Reading an edge-strand site: a minibinder against a DUF6950 domain

The target is the DUF6950 domain-containing protein from Sphingomonadaceae, and the site poses a mixed chemical problem. Its strands offer an apolar strip of L88, I96, V107, L109 and V116, while the neighboring loops bring in the aromatic ring of F120 and the positive charges of R111, R119 and K122. A binder has to cover greasy surface and answer charge at the same time, on closely spaced positions. All structures here are models, and whether a mutation helps, hurts or leaves binding unchanged is a computed judgment, not a measurement.

Target sequence: MTDLVDLTLRDWRSHPFVYGESDCMLSMGKYVAAAGGKDITGDFLGRYSTQAEALAIMEEHGGAGALFAAMGLERVEGQPQRGDALELVHSEIDTIGALCTGEGVAVRLERGVTEVDLRFVKWRGAWRVVR

The binder is a 79-residue helical minibinder. In its starting model, helix 1 lies along the strands, with F14 at the apolar strip and I18 on L109, while L9, Q10 and V13 meet F120. Helix 2 adds I35, A38 and A39 against the same F120. Acidic residues ring this core: D7 pairs with K122 and D43 with R119, and E11 and D15 hydrogen-bond to S91 and H90. This design is the first reference.

Starting binder sequence: DDEDVIDELQEIVFDLAIAFAESGDDDEEEVRELIQKAAEALDAFEDNGDYEELREIIEELKDFFDEVFAREKEEEEDQ

Predicted structure:
Amino acid sequence: MTDLVDLTLRDWRSHPFVYGESDCMLSMGKYVAAAGGKDITGDFLGRYSTQAEALAIMEEHGGAGALFAAMGLERVEGQPQRGDALELVHSEIDTIGALCTGEGVAVRLERGVTEVDLRFVKWRGAWRVVR
Amino acid sequence: DDEDVIDELQEIVFDLAIAFAESGDDDEEEVRELIQKAAEALDAFEDNGDYEELREIIEELKDFFDEVFAREKEEEEDQ
């Protein structure tokens, strides 16, 4: 049975990464909107074209977690579940939105989509997307 | 410090996963094996508090990461 998470990952892998059109932030926004959340991507689409600009916009809005909250998602505690939106913590990338696949997280990066086991990931928070 | 060792492992594995997403299929089996060793070292630490395997796998991961970057640099200079 194909679920929204599977469809989302297929979509990420089928389309080029382009800042301001189809990138980490906009891809998570598209996923949340497809699940019935508030679509906030219209305020950002076409407004930037570089990594530096994307990071500055994320910082201005308080990071990936603040954007998930702005989409109307409720933060959850404990073990993330398949479909949750995560704000990851990494020393060189201060805030990354990621999609929990169950036992791992999928991250949409400039050169591809990678999935990492949750045991090797630090996250600041998780937001419930799929009910 | 136990938290520092685990934080270092998490950072290196995540860095490797990002770098590997850009490198290609030739390294996939080796990366998978290193990550499995990291999982086994973490299990041993949780079972008996021995973090020497964690430190060893951290060093192996660092060595592998440096080797991949050195190979990529040589390929760029040859073009």

The first mutant carries F14I and I18R, both on helix 1. In the reference, F14 fills the strip formed by L88, H90, I96, V107 and V116, and I18 rests on L109. The pair is predicted to be strongly deleterious, and the reference stays. The model does not settle on a reliable bound arrangement, so no new contacts can be read. Losing an aromatic ring and placing a charge against a leucine would both plausibly hurt, but the two effects cannot be separated.

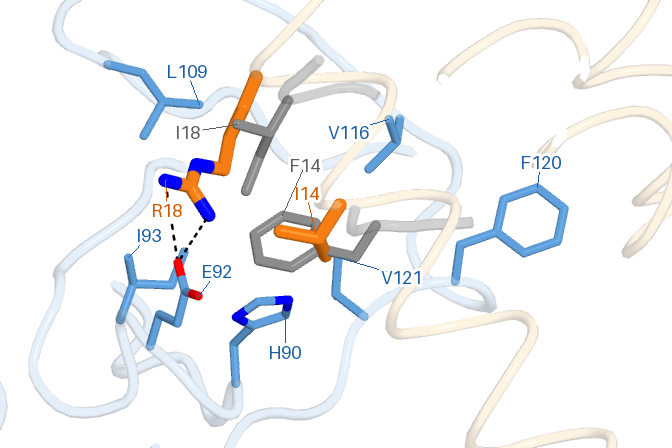
F14I and I18R beside target residues H90, L109, V116 and F120, with the old side chains gray, the new ones orange and the target's residues blue. The close-ups each come from a single predicted structure, whose polar contacts are dashed; some don't hold up in repeat predictions, and the text doesn't count them.

The next mutant combines V13K and E22A on helix 1 with D43A on helix 2. V13 sits against F120, E22 lies along R111, and D43 forms a salt bridge with R119. The calculation strongly disfavors the trio, so the reference is unchanged. Again the placement is too uncertain to show replacement contacts. One likely factor is charge, since the mutations add a positive group and remove two negative ones near a basic target surface, though no single mutation can be blamed.

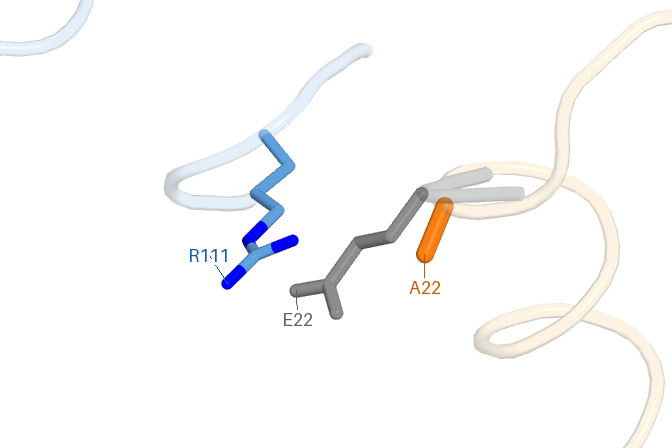
E22A near target residue R111, with the mutant laid onto the earlier design's pose.

A17S, E22I and A38P come together in the following mutant. A17 makes only slight contact with T114 and V116, E22 lies along R111, and A38 on helix 2 touches F120. The combination is predicted to be neutral, and the reference is kept. S17 now rests on V116, I22 leaves R111 for I93, and P38 still meets F120. Elsewhere, F14 gains V121 and K122 but loses I96, I18 reaches H90, and the D7 salt bridge with K122 disappears. Gains and losses may simply offset each other.

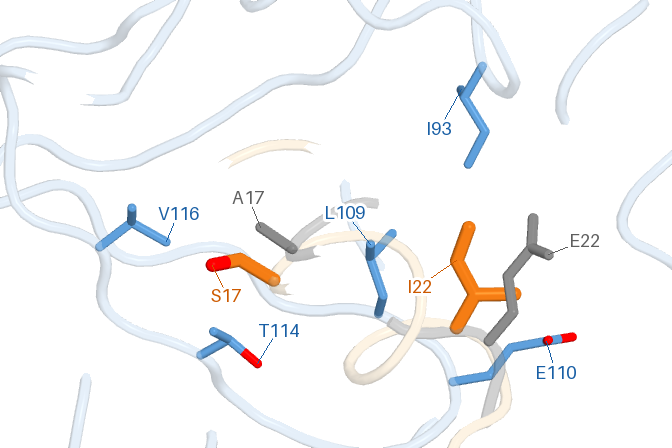
E22I and A17S near target residues I93, L109, E110, T114 and V116, with the old binder laid onto the new pose.

A38Y tests a single position on helix 2, where the small alanine sits against F120. This mutation is predicted to impair binding severely, and the reference stands. No trustworthy pose emerges for the mutant. Tyrosine is far larger than alanine, so a shortage of room beside F120 is a reasonable inference.

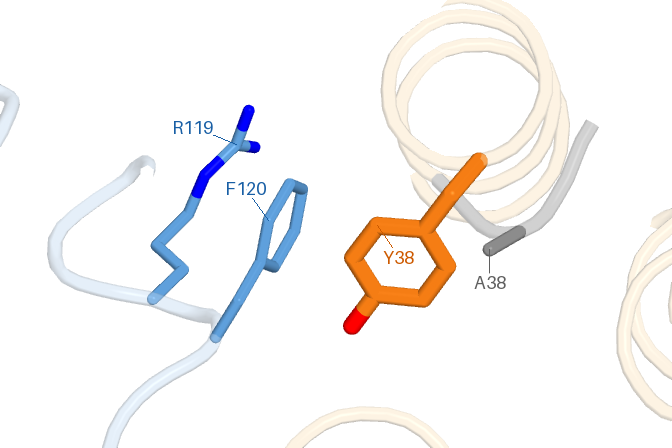
A38Y near target residues R119 and F120.

D15E lengthens an acidic side chain on helix 1 by one carbon. D15 hydrogen-bonds to H90 in the reference. The swap is predicted to be neutral, so it is not carried forward. E15 has only light contact with H90 and S91, while I18 gains contact with H90. Keeping the negative charge probably helps the position tolerate the change.

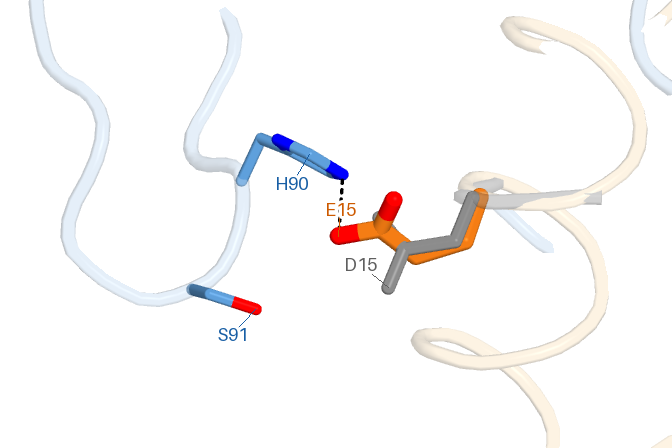
D15E near target residues H90 and S91.

V13E and A17G are paired in the next mutant. V13 contacts F120, and A17 lightly meets T114 and V116. Together they are judged strongly deleterious, leaving the reference in place. The bound arrangement cannot be read with confidence. A charged group in place of an apolar one facing F120 is a plausible cause, but glycine's greater flexibility in a helix could contribute too.

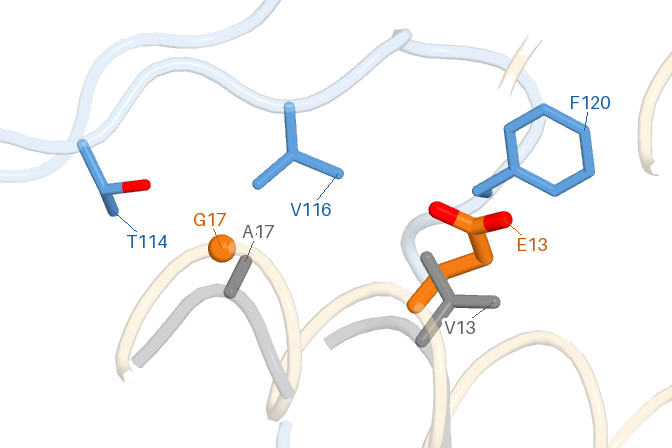
V13E and A17G near target residues T114, V116 and F120.

Another triple mutant brings L9H, F14Y and A39V. L9 and A39 both contact F120, from helix 1 and helix 2 respectively, and F14 fills the strip around L88, H90, I96, V107 and V116. The calculation strongly disfavors this set, and the reference remains. With no dependable pose, the contacts do not say which mutation matters most. Two of the three add polarity to apolar contacts, which may be part of the reason.

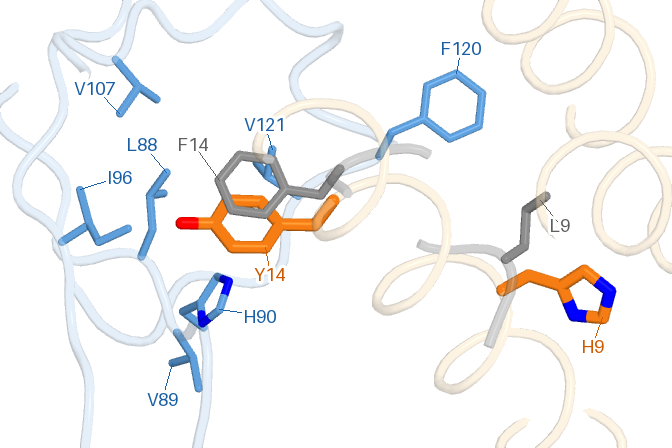
F14Y and L9H near target residues L88, H90, I96, V107 and F120.

A21V enlarges a small residue on helix 1 that has only faint contact with R111 and T114. It is predicted to be beneficial, and the A21V mutant becomes the new reference. V21 now lies against L109, G112 and T114. The A17 backbone also hydrogen-bonds to T114, and E22 contacts L109 and hydrogen-bonds to the backbone of E110. The extra apolar bulk likely fills space that alanine leaves open.

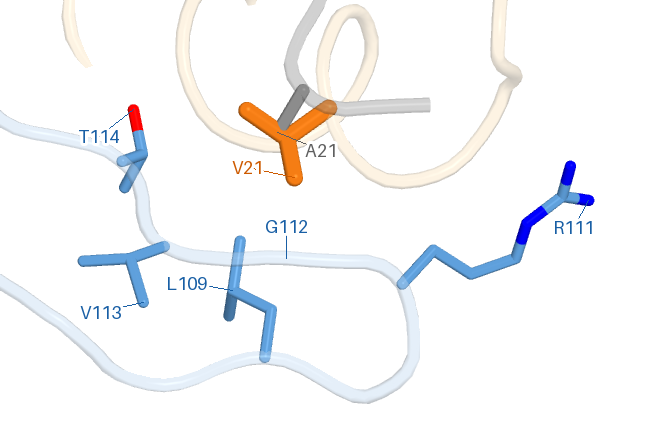
A21V near target residues L109, R111, G112 and T114.

On this new reference, V13L and A17G are introduced together. V13 still contacts F120, and A17 now has its backbone hydrogen bond to T114. The pair is predicted to be strongly deleterious, so the reference does not change. The mutant's pose is unreliable. V13L keeps the apolar character, so polarity cannot be the explanation here; the larger side chain or the more flexible glycine might be, and the pairing leaves that open.

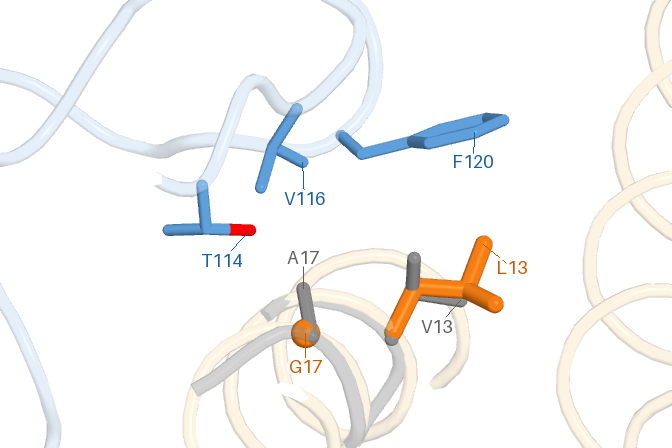
A17G and V13L near target residues T114, V116 and F120.

L9E places a negative charge on helix 1 where leucine rests against F120. Alone, it is predicted to impair binding greatly, and the reference is retained. E9 keeps only a trace of contact with F120, and E22 loses its contact with E110. A charged side chain is a poor replacement for leucine against an aromatic ring.

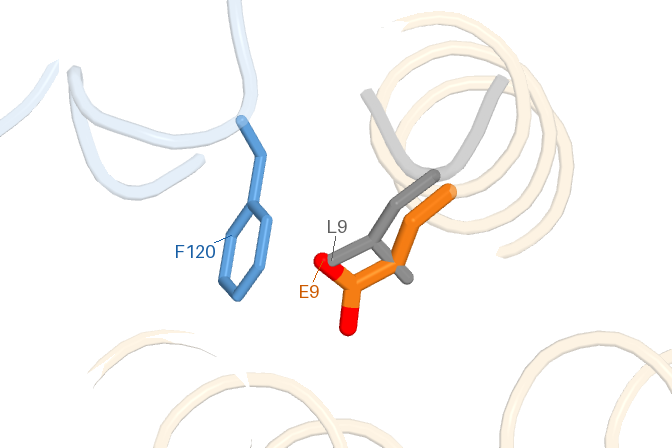
L9E near target residue F120.

F14Y returns, this time with A38E. F14 occupies the same apolar strip as before, and A38 touches F120. The double mutant is strongly disfavored by the calculation, and the reference holds. Its binding mode is not resolved confidently. Both mutations bring polar groups to largely apolar contacts, a likely source of trouble, but their shares remain unknown.

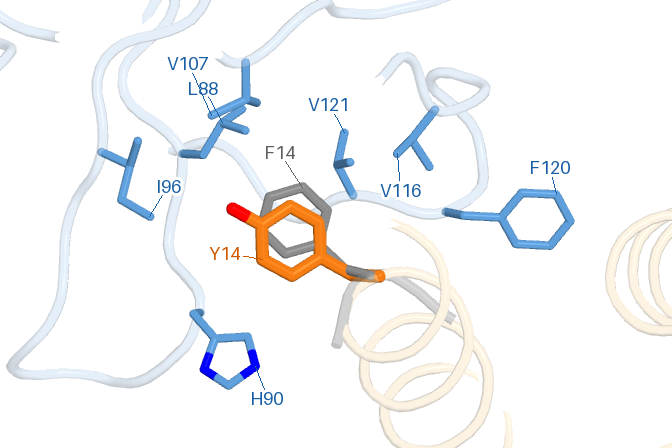
F14Y near target residues L88, H90, I96, V107, V116 and F120.

L9Q tries a polar but uncharged side chain at the leucine that meets F120. This mutation is also predicted to be strongly deleterious, and the reference stays as it is. No firm placement is available for Q9. Since glutamine carries no charge, the loss of apolar character itself is the likelier problem.

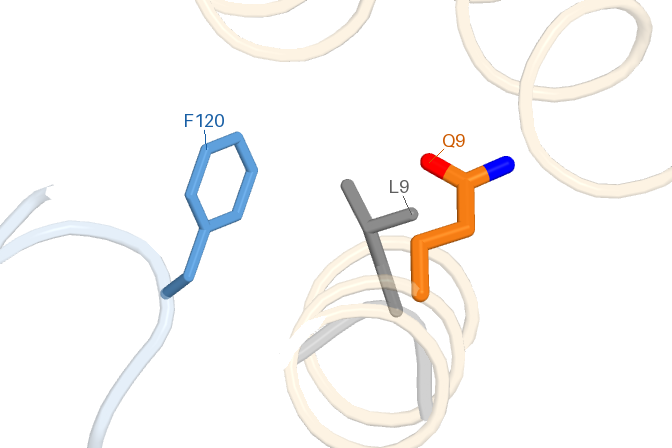
L9Q near target residue F120.

A38K is combined with E46I, both on helix 2. A38 lies against F120, and E46 forms a salt bridge with R119. Together they are predicted to impair binding severely, so neither is kept. The pose is again too uncertain to interpret. The pair puts a long charged chain in alanine's place and removes a negative partner for R119; either could plausibly matter.

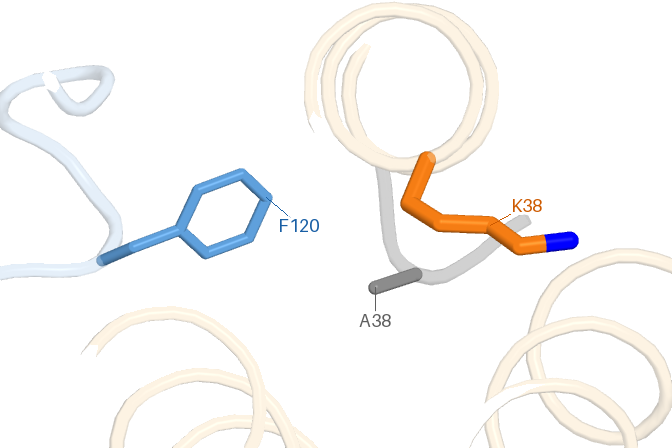
A38K near target residue F120.

A17H, I35V and A39S arrive as a set. A17 offers its backbone hydrogen bond to T114, while I35 and A39 have only marginal contact with F120, A39 also grazing R119. The set is predicted to improve binding, and this mutant becomes the reference. H17 lies against V116, V35 meets F120 more firmly, and S39 keeps its marginal contacts. D7 also gains contact with K122. The larger side chain at position 17 may cover more of the strand, but the benefit belongs to the set.

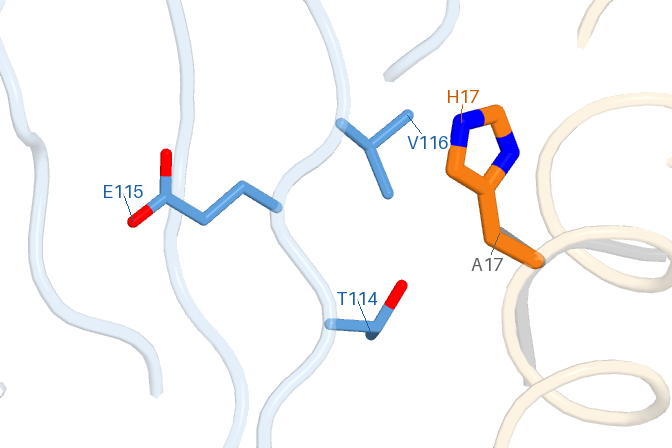
A17H near target residues T114, E115 and V116.

D7E extends another acidic side chain, one that both contacts K122 and forms a salt bridge with it. The mutation is predicted to be neutral, and the reference keeps D7. E7 preserves the salt bridge but not the additional contact. Retaining the charge that pairs with lysine probably explains the tolerance.

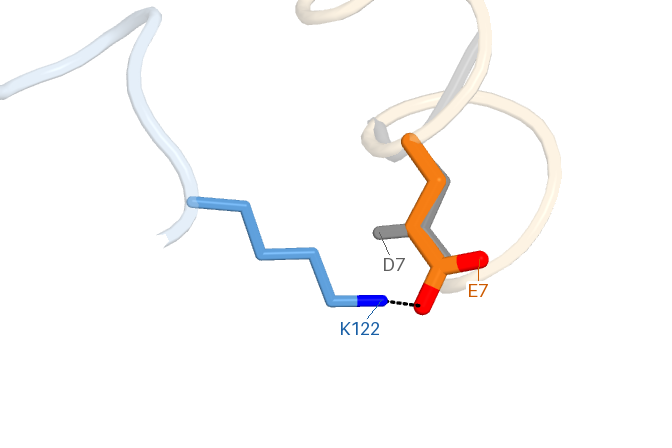
D7E near target residue K122.

Q10K on helix 1 is joined by E75R on helix 3. Q10 hydrogen-bonds to the backbone of R119 and contacts F120, whereas E75 has no steady contact with the target. The pair is predicted to be beneficial and is carried forward. K10 keeps F120 and adds K122, while R75 only grazes R111. The contacts do not readily explain the gain, because both new residues put positive charge near positive target residues.

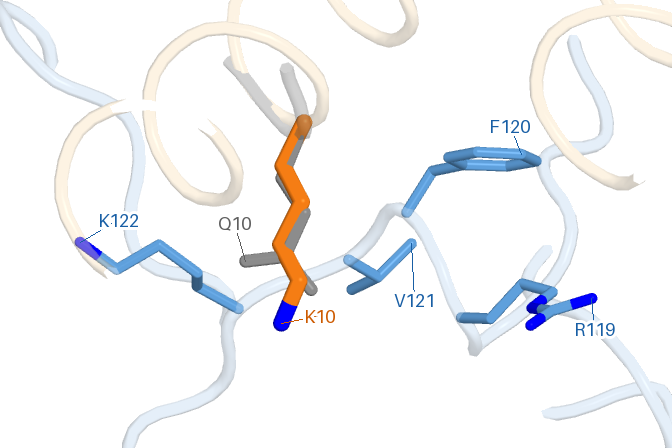
Q10K near target residues R119, F120, V121 and K122.

This last mutant is the overall best, carrying A21V, A17H, I35V, A39S, Q10K and E75R. It is predicted to bind far better than the starting design, in a confidently modelled complex.

Final binder sequence: DDEDVIDELKEIVFDLHIAFVESGDDDEEEVRELVQKASEALDAFEDNGDYEELREIIEELKDFFDEVFAREKEREEDQ

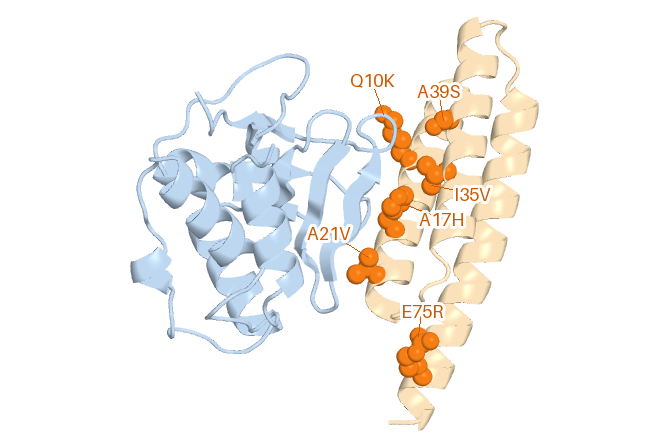
The whole final complex, with the target pale blue, the binder pale orange and the side chains that differ from the start shown as orange spheres.

What this target wants, according to the predictions, is an apolar core on helix 1 with acidic residues around it. L9 is the clearest requirement: glutamate and glutamine each fail there alone, so the position facing F120 favors an apolar side chain. F14 spans L88, H90, I96, V107 and V116, and phenylalanine is the safe choice, although isoleucine and tyrosine were tried only alongside other mutations. V13 also deserves caution, with the same reservation about its lysine, glutamate and leucine variants. Position 21 favors valine over alanine, a gain seen in isolation, where it reaches L109, G112 and T114.

On helix 2, A38 should stay small beside F120. Tyrosine fails there alone, lysine and glutamate fail in company, and proline is tolerated within a neutral set. Position 17 accepts serine or histidine in combination, while both mutants containing glycine do poorly. Around the rim, acidic residues suit the basic loops: D7 pairs with K122, and D43 and E46 with R119. Glutamate can stand in for aspartate at positions 7 and 15 with no predicted gain. E22 hydrogen-bonds to the backbone of E110 and R111 in the final model, but its own importance is unsettled. The main things to avoid are polar replacements at L9 and bulk at A38; the benefit of K10 with R75 is best treated as a prediction still lacking an explanation.